Client: My target is a PBP domain-containing protein from a Pseudomonadota bacterium: MILSKHLSLFFLLLTLLSNRVEAADFVVVVNKENPIESLYKSEVKNIFLGKKIFWSDGHGIDVLLQTDGDVHRGFVLEILSKSPRQLSIYWLQELFSGKAMLPKEYPDDQSVKNEVAANPAAIGYIDILQLDDTVRGIQLK

The starting design is a 79-residue minibinder: SEAERELIEKAFDLAYQVNASGDPEQLAIIKEIIDLLAELSDRIENGDITPEEAAEYQARILELMEKLEALIEEWKAAQ

Structure prediction before any mutation:
């Protein structure tokens, strides 16, 4: 009888010791000179699928992807409703559309921040924990 | 899997070559390859495929890639 209480406490301690592994939360980022502070999730989806290619001021959108990683997987699943494989195949299909420009891939959050900070037309995504004052985080509505 | 990633990478390489040639027969084959990759990927994501079925997709894709490579080499030799 007393052992069952210790077993319950042991199970609770195992639960507390288990690290919950979640996909990294992301933030969509733009150049600080870009006046946009928020975007609808559907607008971000259309941008990253090459269906929206111009900012409202008429400048072209420069879409930045990350290579495979937790942030990439999290963004692609939540925003695009795709796996990384499905996104690769989507762009493979779009290559033959005649109008799609393939987005450039960046290896990490820092390389995305560097490009976004230097390019007023850029849009990317990074780990929300890596957001700093070199770029503007976009609120998704 | 690594095998699927390698197939997708090879498909990109072939697609760039086919796009450069613009040959209608090459275009038809690369589109079939891409359709099979999409179908395979969707079934894997849905958990709606056995390992044996996945191997059949991969074998068919590789067969089409071999045919496409031969057609590309033939096209290049004719230039």
């Amino acid at each position: 009888m007393i052992l069952s209480k210790h077993l319950s406490l042991f199970f609770l301690l195992l639960t507390l010791l288990s690290n919950r592994v979640e996909a990294a939360d992301f933030v969509v980022v733009v150049n600080k000179e870009n006046p946009i502070e928020s975007l609808y999730k559907s607008e971000v989806k259309n941008i990253f699928l090459g269906k929206k290619i111009f900012w409202s001021d008429g400048h072209g959108i420069d879409v930045l992807l990350q290579t495979d990683g937790d942030v990439h997987r999290g963004f692609v699943l939540e925003i695009l409703s795709k796996s990384p494989r499905q996104l690769s195949i989507y762009w493979l299909q779009e290559l033959f559309s005649g109008k799609a420009m393939l987005p450039k891939e960046y290896p990490d959050d820092q390389s995305v921040k560097n490009e976004v900070a230097a390019n007023p037309a850029a849009i990317g995504y990074i780990d929300i924990l890596q957001l700093d004052d070199t770029v503007r985080g976009i609120q998704l509505k | 899997s690594e095998a699927e990633r390698e197939l997708i990478e090879k498909a990109f390489d072939l697609a760039y070559q086919v796009n450069a040639s613009g040959d209608p027969e090459q275009l038809a084959i690369i589109k079939e390859i891409i359709d099979l990759l999409a179908e395979l990927s969707d079934r894997i994501e849905n958990g709606d495929i056995t390992p044996e079925e996945a191997a059949e997709y991969q074998a068919r894709i590789l067969e089409l890639m071999e045919k496409l490579e031969a057609l590309i080499e033939e096209w290049k030799a004719a230039q």

How does it sit?

Consultant: All structures and outcomes here are computed, with binding judged by a model's rating of the interface rather than by measurement. Binder helices 1 and 2 lie against a helical stretch of the target. The binder's I8, A11, F12, A15, Y16, L27, I30, I34 and L37 cover a hydrophobic patch formed by the target's I89, L92, L95, F96 and L102. Beside it, binder E4 forms a salt bridge with target R85, while D42 and E45 hydrogen-bond to target Q86 and S83, respectively. Each step is compared with the reference, the best design so far.

Client: What about I to P at position 8, A to I at 15, I to V at 34 and A to Y at 38?

Consultant: The set is predicted to be very damaging, leaving no reliable pose. Binder I8 normally rests on target R85 and I89. Proline probably disrupts helix 1, though any of the four could contribute.

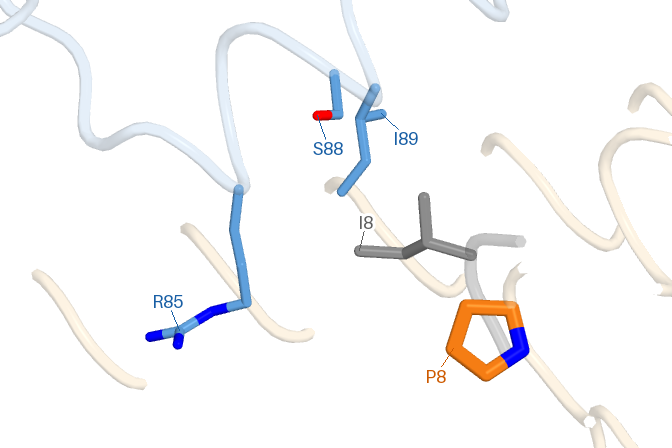
I to P at position 8 is overlaid on the earlier pose near target R85, S88 and I89, with the old side chain gray, the new orange and target residues blue. Throughout, dashed lines are the polar contacts of just the one model drawn; the discussion ignores those that don't recur across predictions.

Client: And I to V at position 8 with L to A at 37?

Consultant: That is far inferior by the score, again without a dependable pose. Both original side chains touch target I89, so shortening them may leave it poorly covered.

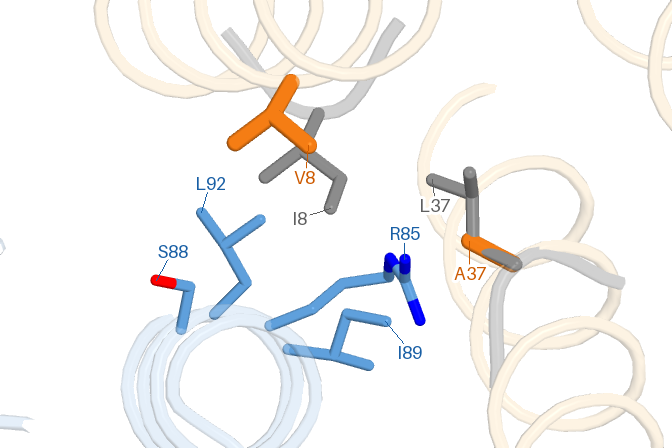
The replacements at 8 and 37 appear with target R85, S88, I89 and L92.

Client: How about K to E at position 10, A to V at 11, Y to R at 16 and Q to M at 26?

Consultant: Together they are computed to be unfavorable. Binder V11 still meets target L92, and R16 keeps L95 but misses L102. The pose shifts, pulling binder I8 off R85 and I89, and A15 off F96. No single replacement can be blamed.

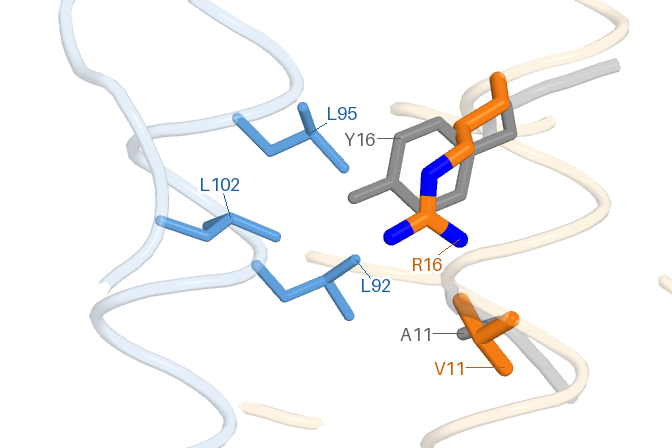
Y to R at position 16 and A to V at 11 are shown near target L92, L95 and L102.

Client: What does Y to S at position 16 do alone?

Consultant: It is predicted to be deleterious. The tyrosine on helix 1 spans target L95 and L102, whereas serine only grazes L95. It is probably too small to shield these leucines.

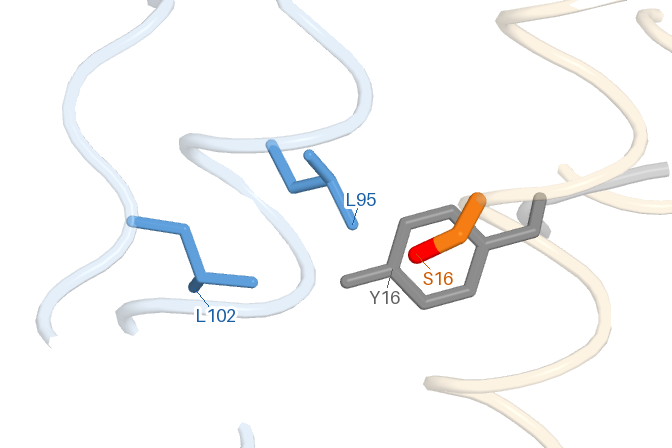
Y to S at position 16 is shown beside target L95 and L102.

Client: What of A to I at position 11, I to M at 30, I to V at 34 and I to D at 44?

Consultant: The combination is inferior by the score. Binder M30 and V34 keep their predecessors' contacts, but I11 loses target L92, and D44 loses a faint touch on R85. Those losses may matter, but neither is isolated.

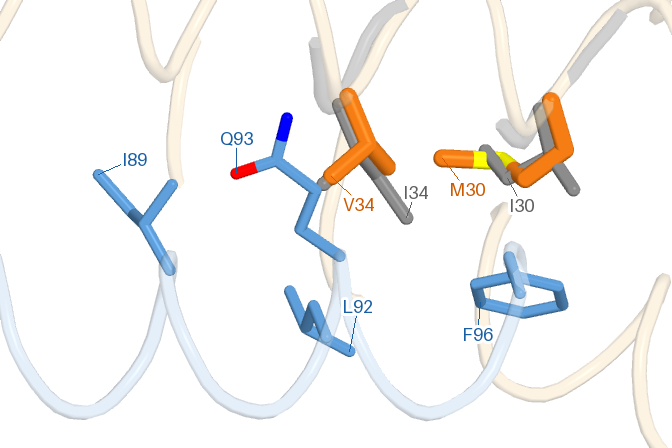
The replacements at 30 and 34 appear with target I89, L92, Q93 and F96.

Client: And A to Y at position 15 with A to F at 38?

Consultant: The pair is computed to be highly unfavorable, and the pose becomes uncertain. Binder A15 sits against target F96, and A38 just reaches I89 and Q93. There may be no room for rings.

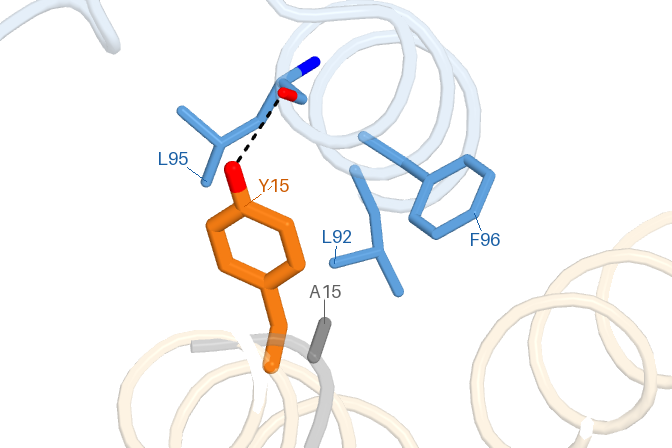
A to Y at position 15 is shown near target L92, L95 and F96.

Client: What about D to N at position 42?

Consultant: It is predicted to be neutral. Helix 2 gives up this hydrogen bond to target Q86, suggesting the bond is dispensable.

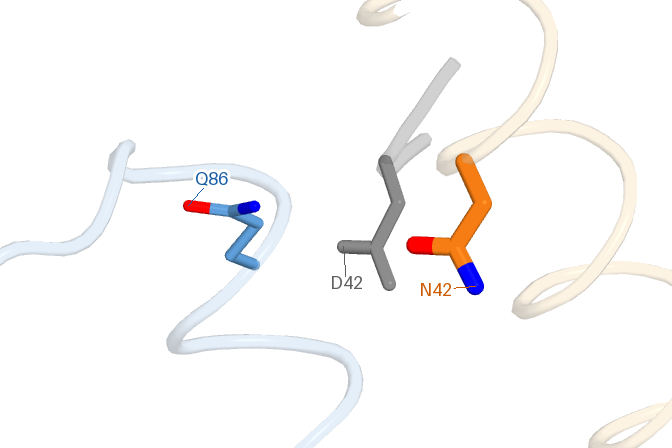
D to N at position 42 is shown beside target Q86.

Client: How do A to V at position 11, Y to R at 16, N to Q at 19 and A to Q at 59 fare?

Consultant: They are predicted to be tolerated, with no real gain. In a shifted pose, binder R16 only brushes target L95 and L102. The longer Q19 lies against L95 and hydrogen-bonds to its backbone, perhaps compensating.

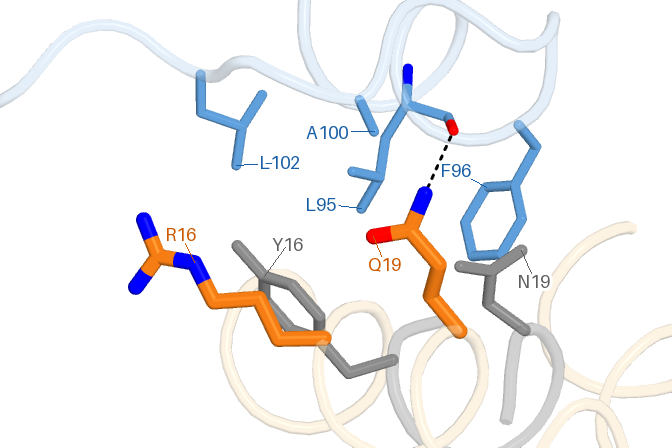
The replacements at 16 and 19 appear with target L95, F96, A100 and L102.

Client: And E to K at position 45?

Consultant: The prediction is that it is deleterious. Lysine still touches target Q86, but the hydrogen bond to S83 disappears. Its positive charge probably sits poorly near target R85.

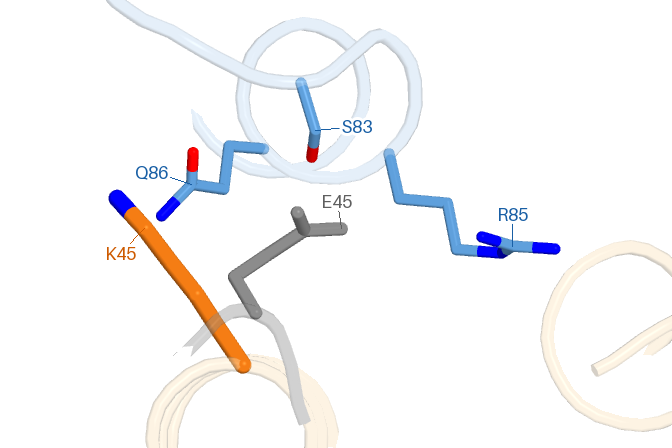
E to K at position 45 is shown with target S83, R85 and Q86.

Client: What about F to M at position 12, Y to H at 16, A to V at 38 and E to P at 45?

Consultant: This step is far inferior by the score and yields no trustworthy pose. It alters the rings covering target S88, L92, L95 and L102 and puts proline into helix 2. Either could be responsible.

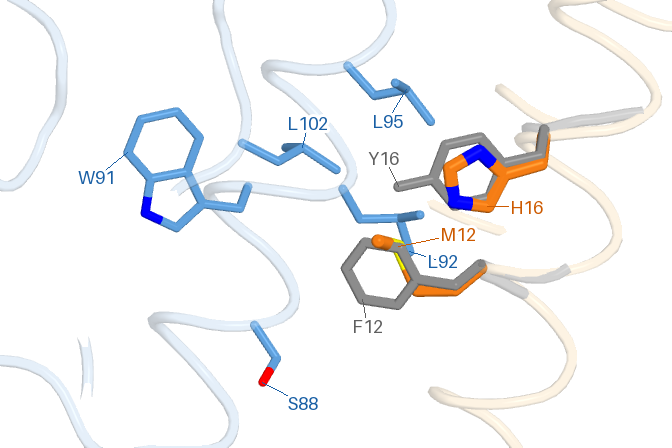
The replacements at 12 and 16 are overlaid on the earlier pose near target S88, W91, L92, L95 and L102.

Client: And I to N at position 30?

Consultant: The computed effect is neutral. Hydrophobic contact with target F96 gives way to a hydrogen bond with its backbone. The pose differs, however, so this is no simple exchange.

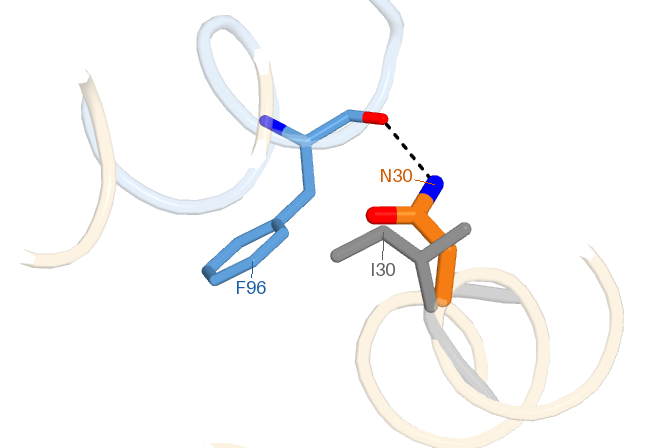
I to N at position 30 is shown beside target F96.

Client: What about E to D at position 45 with K to E at 67?

Consultant: The pair is predicted to be beneficial and replaces the starting design as the reference. The shorter acid forms a salt bridge with target R85 and a hydrogen bond to Q86, while binder S41 also bonds to R85. E67, on helix 3, makes no lasting contact, so D45 is the likelier cause, though it is not tested alone.

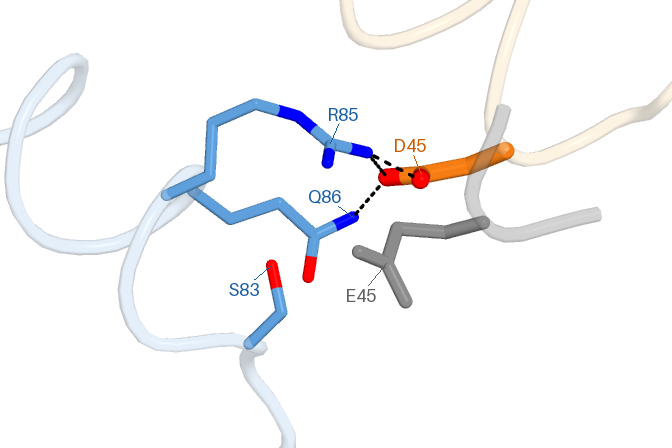
E to D at position 45 is shown with target S83, R85 and Q86.

Client: And Q to H at position 58?

Consultant: It is level with the reference by the score. Neither side chain engages the target from this helix 3 position.

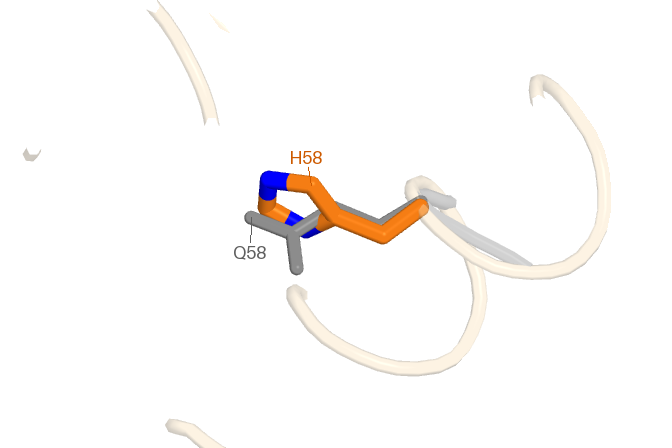
Q to H at position 58 is shown with no target residue close enough to draw.

Client: How about A to I at position 3, R to K at 5, D to T at 13 and L to K at 27?

Consultant: The group is predicted to be advantageous and becomes the reference. The first three make no steady contact, and K27 touches target F96 less than leucine does. However, binder F12 and A15 now meet target L95, and N19 bonds to its backbone. Helix 1 may be better seated, but the contacts don't reveal which replacement is responsible.

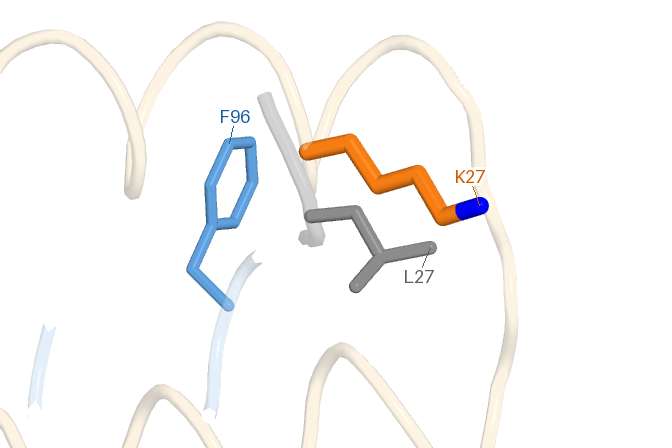
L to K at position 27 is shown beside target F96.

Client: What does I to M at position 30 do alone?

Consultant: It is computed to be favorable and is carried forward. Like isoleucine, methionine lies against target F96, and binder K27 now joins it. Flexible, sulfur-bearing methionine may fit the ring better. Its earlier appearance in an inferior combination shows how grouped replacements can obscure one another.

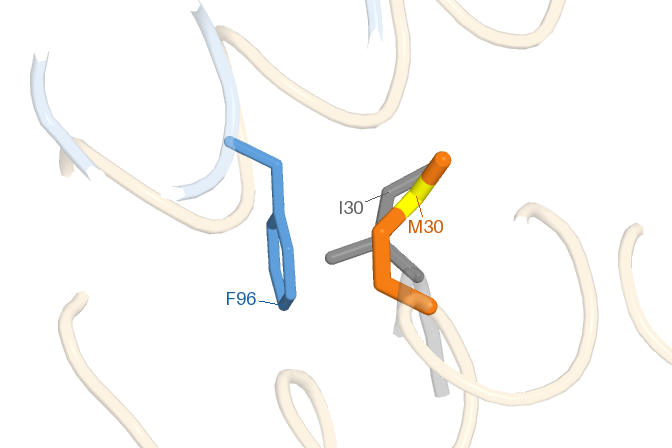
I to M at position 30 is shown beside target F96.

Client: And I to L at position 44?

Consultant: It is predicted to be neutral, so the reference stays. Both similar-sized side chains rest against target R85, although binder S41 loses its hydrogen bond there.

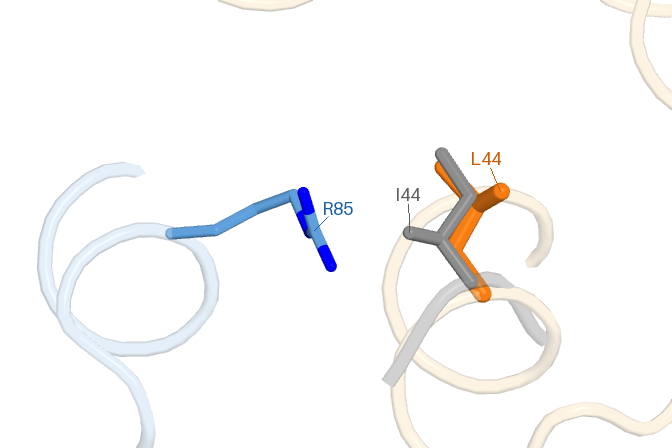
I to L at position 44 is shown beside target R85.

Client: Which design is best overall?

Consultant: The one combining I3, K5, T13, K27, M30, D45 and E67. It is far superior to the start by the score, with a confidently predicted interface.

Its sequence is: SEIEKELIEKAFTLAYQVNASGDPEQKAIMKEIIDLLAELSDRIDNGDITPEEAAEYQARILELMEELEALIEEWKAAQ

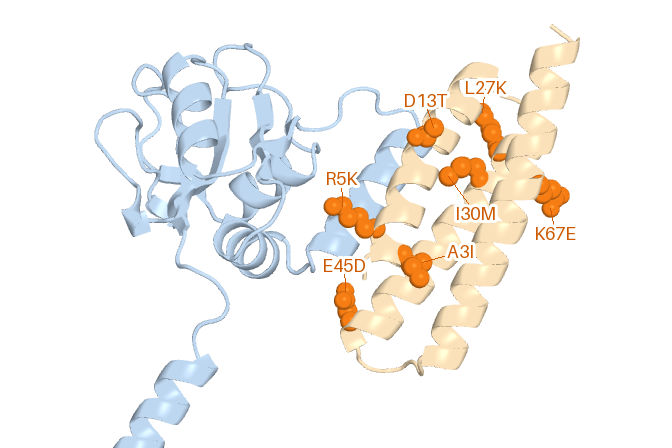
The final complex shows the target in pale blue, the binder in pale orange and the changed side chains as orange spheres.

Client: What does this target want from a binder?

Consultant: The predictions favor hydrophobic cover along its helix: binder I8 on target I89, F12 and I34 around L92, Y16 on L95, and methionine at 30 on F96, with N19 bonding to the backbone of L95. At the polar end, they favor acids at binder positions 4 and 45 near target R85, supported by S41. They disfavor lysine at 45 and serine at 16. On evidence from combinations only, they also argue against helix prolines, bulky residues at 15 and 38, and shortening 8 and 37 together.